# Mutations in a minibinder against glutathione peroxidase

The target was glutathione peroxidase from Oligoflexus.

Target sequence: MKNLVLALTLMLSSASGLSSEKFHALKYTSIQGKEQSLSAWQGKVLLVVNTASECGYTSQYEGLEKLHKKYQAKGFTVIGFPSPSFDQELKTDKEVAEFCKLRYGVTFPLAKRVSVKGKDIDPVFDYLTRNAPEKGAVKWNFEKFLVDRKGRVVGRYPSSVKPEELATAIEKQLQ

Starting minibinder: VEETEEEKLQRLNARYDRAQKQQMKRYKKGLKDPAYRKKHKLNMSEETIEEMIKDLEEQLEKLNQ

In silico complex, binder last:
Amino acid sequence: MKNLVLALTLMLSSASGLSSEKFHALKYTSIQGKEQSLSAWQGKVLLVVNTASECGYTSQYEGLEKLHKKYQAKGFTVIGFPSPSFDQELKTDKEVAEFCKLRYGVTFPLAKRVSVKGKDIDPVFDYLTRNAPEKGAVKWNFEKFLVDRKGRVVGRYPSSVKPEELATAIEKQLQ
Amino acid sequence: VEETEEEKLQRLNARYDRAQKQQMKRYKKGLKDPAYRKKHKLNMSEETIEEMIKDLEEQLEKLNQ
Repeated sequence: MKNLVLALTLMLSSASGLSSEKFHALKYTSIQGKEQSLSAWQGKVLLVVNTASECGYTSQYEGLEKLHKKYQAKGFTVIGFPSPSFDQELKTDKEVAEFCKLRYGVTFPLAKRVSVKGKDIDPVFDYLTRNAPEKGAVKWNFEKFLVDRKGRVVGRYPSSVKPEELATAIEKQLQ
Repeated sequence: VEETEEEKLQRLNARYDRAQKQQMKRYKKGLKDPAYRKKHKLNMSEETIEEMIKDLEEQLEKLNQ
């Protein structure tokens, strides 16, 4: 009986990283229509952001692109999730992709348009909002979720926090 | 007849310009009226609203260049 209890304890200990494995098992569809697994980002630091093209915060695309370019070589990526959930997004994925490219020169990955709240919430955002330090539904466009190399949600930042303010937090995770 | 990339950008900029002018009007009203802020879901501080107005003015100036 003592040996069986010890074996069970070891098995439970080895499952301690379960939440990070769940993140990297998630998938999203790119804005080009390709299915993408988040397992491709294992070992990288991510900033996951719900976005919109006609929001008062839409100029944050510029700062997000600067962060992406600054830290990409060190294993960092921004991933944008365009969303009509707050009624400020263009109607089609094609329009969103064209806007981001032409207006802001966005080079970081974009998902297709998804819901980020309610019963039709995208699985990635369902996970992020359940596992972030501050739990609960996103409240507006341009909320940011910082995910470490193991898939743990280590930071959540409201819309009013500009991308430029996140450099120190990103650098901490890249160490 | 398919739009050129230049025509697409002009159309998208015009739509963006209209949307951002609407947002600036909302923010200016919300700056001086707490009841308006609540009714129109402006859940940020007055300081943040002032920053957003400034950012929008800068963005709209870029579009006129």

All structures were modelled, and every effect came from comparing predicted interfaces rather than from measurement.

## Helix 3 near the target's Gly56 and Tyr57

The first design carried Thr48→Ala, at a binder residue that grazed the target's Tyr57 and Ser160. It showed a gain in predicted affinity and became the parent sequence. Ala48 kept no lasting target contact, while the binder's Leu56 replaced its Tyr27 against target Gly56. Alanine favors helices more than threonine does, which may have helped helix 3 settle.

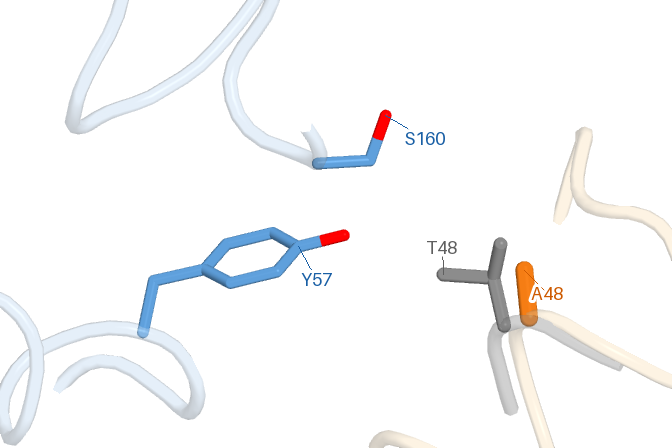
Thr48→Ala near target Tyr57 and Ser160, with the old side chain gray, the new one orange and target residues blue. The close-ups each come from a single predicted structure, whose polar contacts are dashed; a bond that most other predictions lack is treated as absent in the text.

Met52→Leu altered a residue that lay against the target's Gly56 and Tyr57. Relative to the parent sequence, it greatly reduced predicted binding, and the binder could not be placed reliably. Glycine leaves the target backbone exposed, and slender, flexible methionine may fit there better than branched leucine.

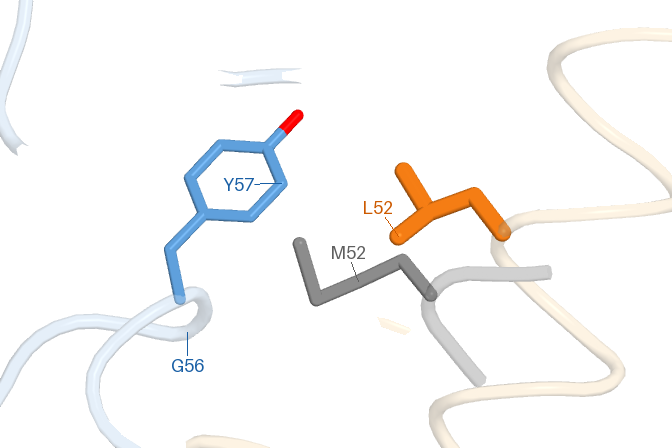
Met52→Leu laid onto the earlier design's pose, with target Gly56 and Tyr57.

Met52→Arg put a charged side chain at the same Gly56 and Tyr57 contact. The modelled grip loosened sharply, leaving no dependable pose. Arginine is also long and flexible, so the site probably required nonpolar character as well as shape.

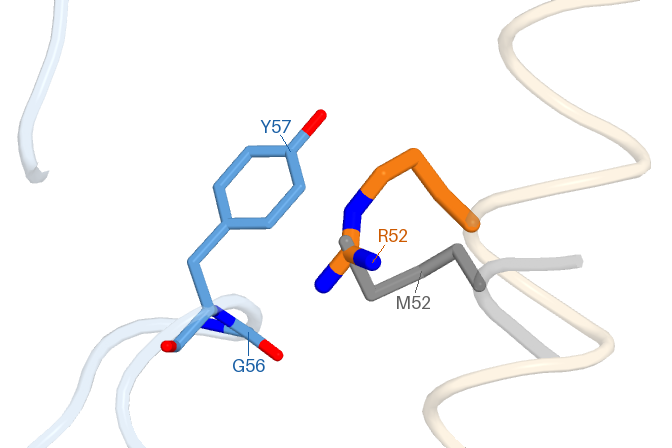
Met52→Arg beside target Gly56 and Tyr57.

## Helix 1 along the target's Glu98 to Leu102

Leu12→Ala shortened a side chain that rested on the target's Glu98 and Phe99. The design suffered a large loss in predicted affinity, and its docking became uncertain. A methyl group probably could not cover the nonpolar surface that leucine had buried.

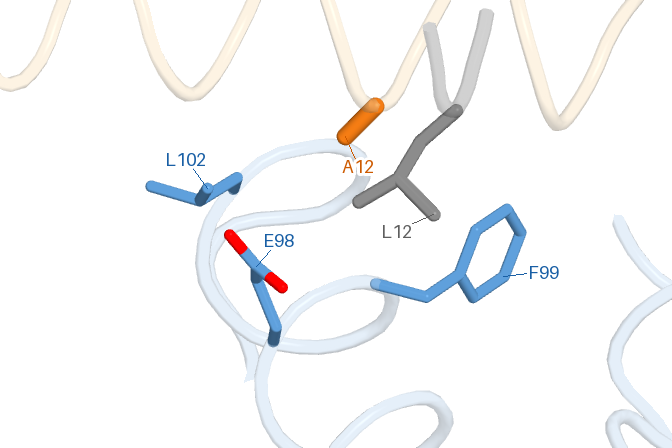
Leu12→Ala with target Glu98, Phe99 and Leu102.

Leu12→Thr tested a small, polar residue against the same Glu98 and Phe99. This mutation also cut predicted binding severely, with no trustworthy complex. Threonine likely shared alanine's lack of reach while bringing a hydroxyl to a hydrophobic patch.

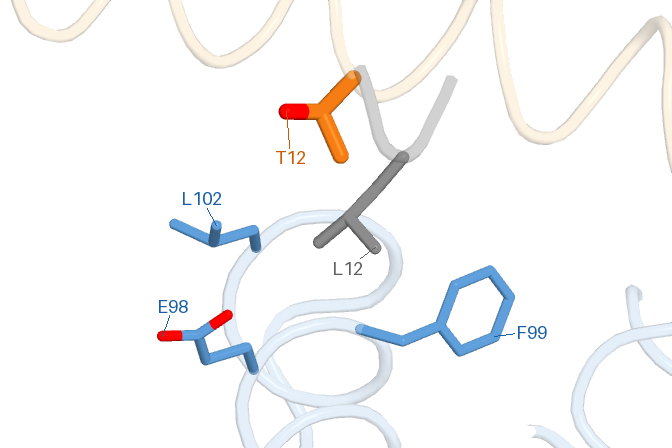
Leu12→Thr with target Glu98, Phe99 and Leu102.

Leu9→Asn changed the residue one turn earlier, which contacted the target's Leu102. The computed hold on the target weakened greatly, and no clear binding arrangement emerged. Asparagine is close to leucine in size, suggesting that the loss of hydrophobic character mattered.

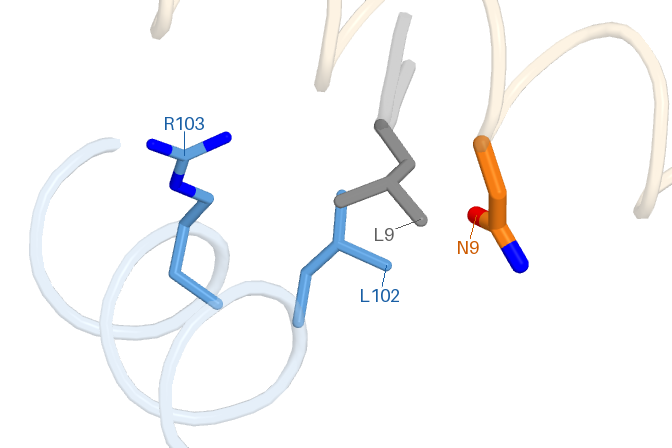
Leu9→Asn near target Leu102 and Arg103.

## Helix 3 at the target's Ser59 and Arg103

Gln59→Ala removed a side chain that lay against the target's Ser59 and hydrogen-bonded to its Arg103 and Tyr104. Predicted affinity was essentially unchanged, and the parent sequence was kept. Ala59 only brushed Ser59 and Arg103, so the hydrogen bonds apparently offered little net benefit.

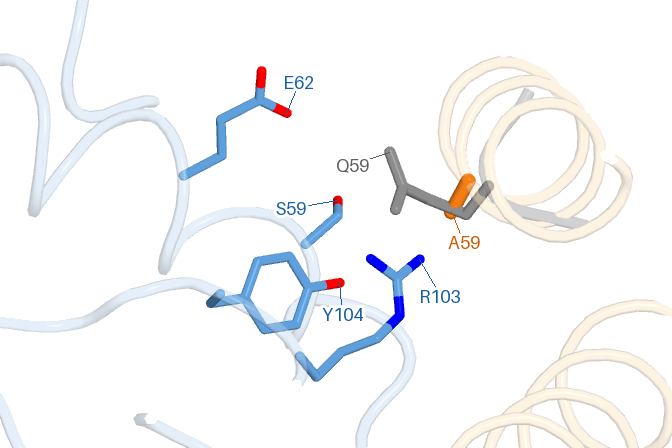
Gln59→Ala among target Ser59, Glu62, Arg103 and Tyr104.

Gln59→Val replaced the same hydrogen-bonding glutamine with a branched, nonpolar residue. It improved predicted binding greatly and was carried forward. Val59 made only slight contact with target Ser59, but the binder's Gln23 now lay against target Cys55 and Gly56. Valine's extra bulk over alanine may have adjusted how the helices sat, although its own contacts did not explain the gain.

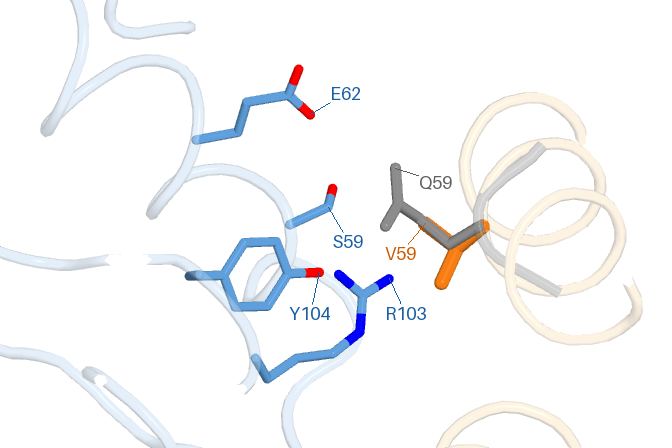
Gln59→Val among target Ser59, Glu62, Arg103 and Tyr104.

## Helix 1 away from the target

Asp17→Ala changed a residue with no persistent target contact. The modelled grip tightened, and the mutation joined the parent sequence. Ala17 also stayed clear of the target, while the binder's Leu63 gained contact with target Arg103. The effect was presumably indirect, perhaps because alanine stabilizes a helix better than aspartate.

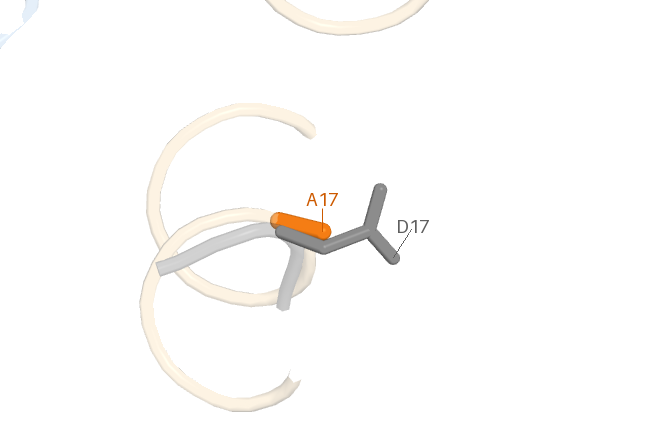
Asp17→Ala, with no target residue close enough to be drawn.

## Around the target's Glu54 to Glu62

Leu56→Ile reshaped a side chain that sat on the target's Gly56. The result was a large loss in predicted affinity, without a reliable pose. Isoleucine is equally large but branches next to the backbone, which may have spoiled the fit or strained helix 3.

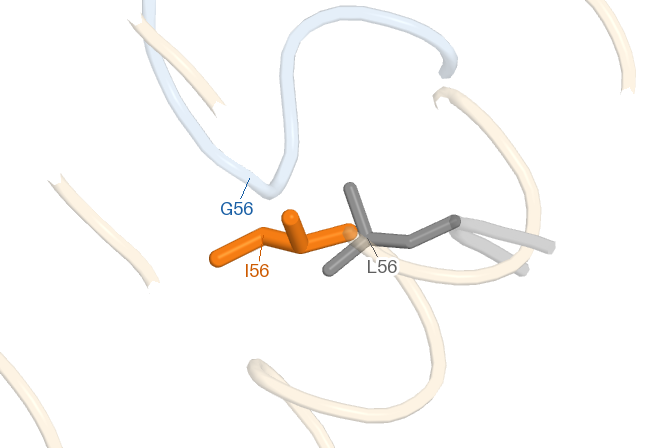
Leu56→Ile beside target Gly56.

Lys62→Arg exchanged the binder residue that formed a salt bridge with the target's Glu62. It did essentially nothing to predicted binding and was not adopted. Arg62 kept the bridge, suggesting that either positive side chain served.

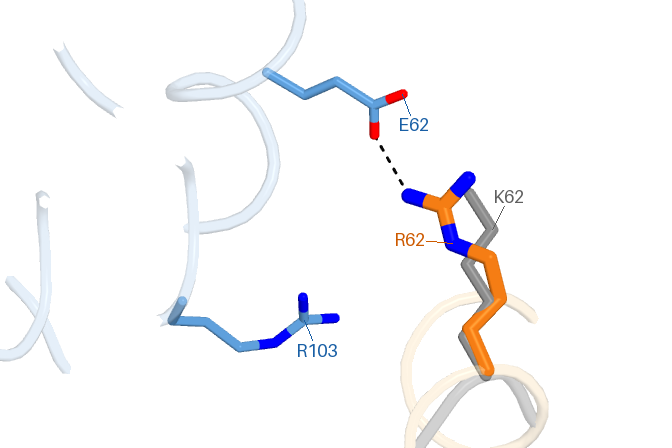
Lys62→Arg with target Glu62 and Arg103.

Gln23→Asn shortened a helix 1 residue that hydrogen-bonded to the backbone of target Glu54 and rested on Cys55 and Gly56. The computed grip loosened drastically, and the binder's placement became doubtful. With one methylene fewer, the amide probably could not reach the loop.

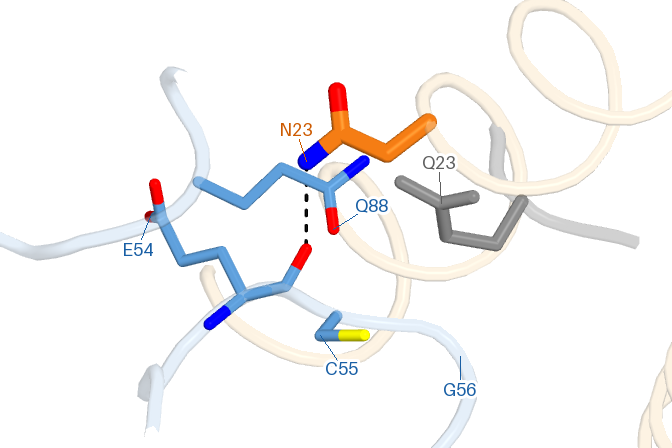
Gln23→Asn with target Glu54, Cys55, Gly56 and Gln88.

Met52→Leu was tried again, now with Val59 and Ala17 in the binder and methionine still against target Gly56 and Tyr57. Predicted affinity again fell steeply, with no credible pose. The preference for methionine's unbranched shape evidently persisted in this background.

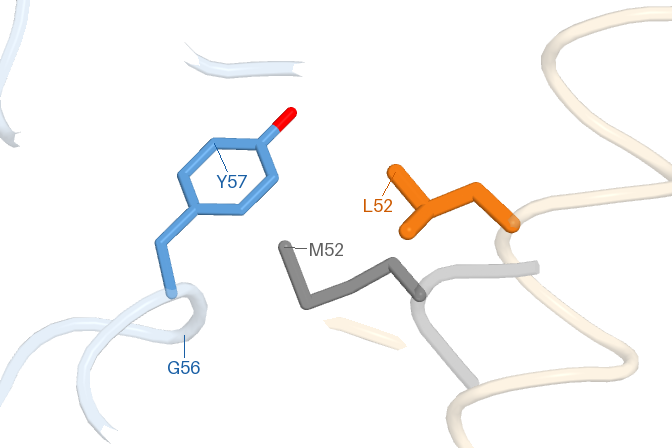
Met52→Leu laid onto the earlier design's pose, next to target Gly56 and Tyr57.

## Helix 1 around the target's Leu102

Leu12→Phe enlarged a residue that by then contacted the target's Glu98 and Leu102. It reduced predicted binding, though less than alanine or threonine had in the earlier background. Phe12 kept those contacts and added target Phe99, but the binder's Arg15 lost its salt bridge to target Glu95 and gained packing against Glu54. The ring may have supplied hydrophobic cover while crowding its neighbor.

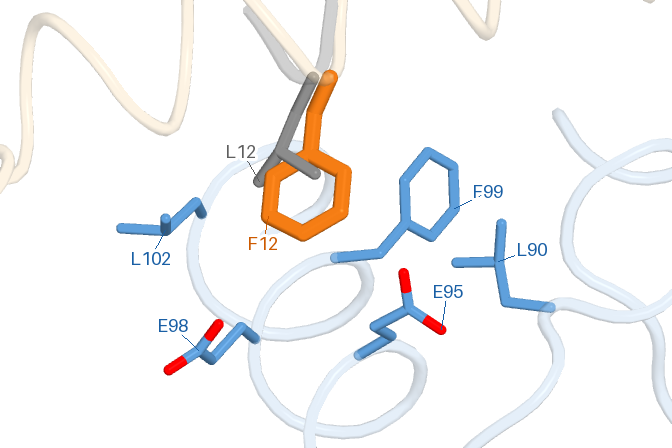
Leu12→Phe with target Leu90, Glu95, Glu98, Phe99 and Leu102.

Glu5→Phe replaced a residue that just skimmed the target's Leu102. The modelled grip neither tightened nor loosened appreciably, so the parent sequence stood. Phe5 settled onto Leu102, but the binder's Leu12 lost contact with target Glu98, possibly cancelling any benefit.

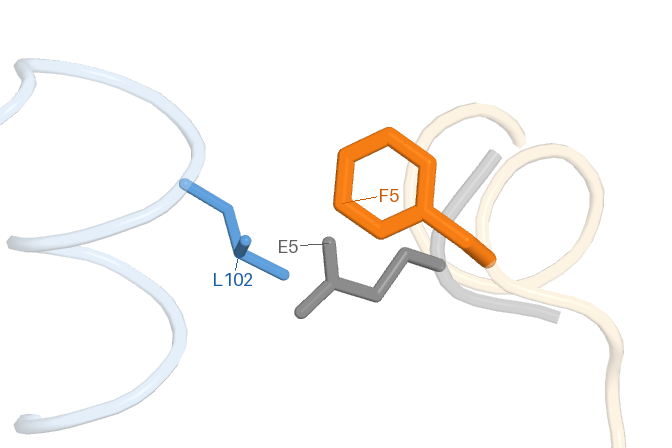
Glu5→Phe beside target Leu102.

## Helix 3 at the target's Lys162

Glu51→Asp shortened an acidic residue that formed a salt bridge with the target's Lys162. There was no real change in predicted affinity, and the mutation was not kept. Asp51 preserved the bridge, probably because the flexible lysine could accommodate either length.

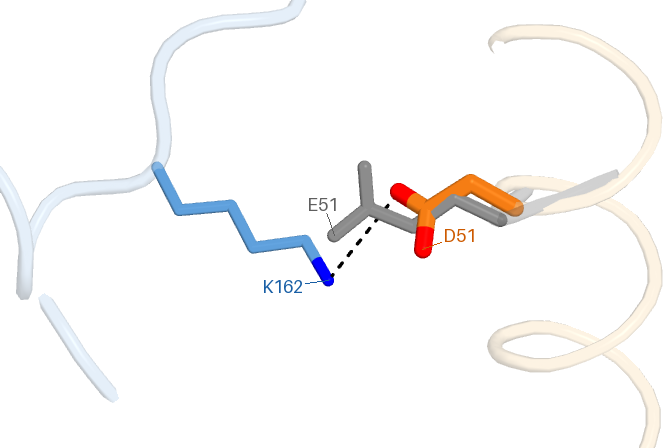
Glu51→Asp with target Lys162.

## The resulting interface

The best design carried Asp17→Ala + Thr48→Ala + Gln59→Val. It was predicted to bind far better than the starting minibinder, with a confidently modelled interface.

Best sequence: VEETEEEKLQRLNARYARAQKQQMKRYKKGLKDPAYRKKHKLNMSEEAIEEMIKDLEEVLEKLNQ

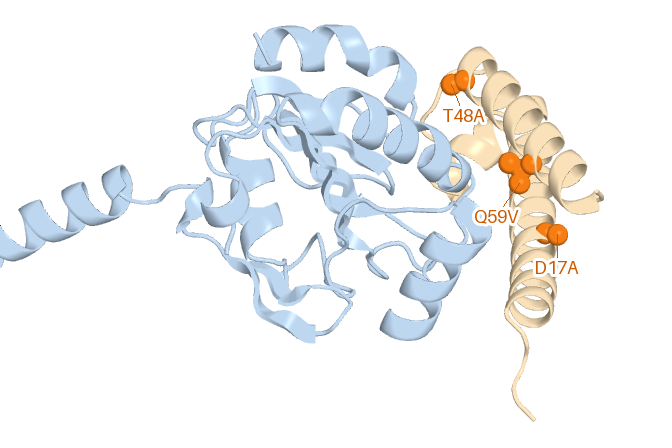
The whole final complex, with the target pale blue, the binder pale orange and side chains that differ from the start as orange spheres.

The predictions favored close fit at two target surfaces. Along the target's Glu98 to Leu102, they favored leucine at binder positions 9 and 12, with polar replacements at both and smaller or bulkier ones at 12 faring worse. Around the target's Glu54 to Tyr57, they favored Gln23 for its reach, Met52 for its flexible nonpolar chain and Leu56 for its shape. Even conservative substitutions at these three positions were best avoided.

Charged contacts were more forgiving in the models: lysine or arginine suited binder position 62, and glutamate or aspartate suited position 51. The binder's Lys8, Arg15 and Asp55 also formed salt bridges, and its Tyr16 lay against target Thr58, Phe99, Arg103 and Tyr104, but these positions were not varied.

Additional contact from phenylalanine at binder position 5 or 12 brought no predicted benefit. The models instead favored valine at 59 and alanine at 17 and 48, small nonpolar residues that made little or no target contact themselves.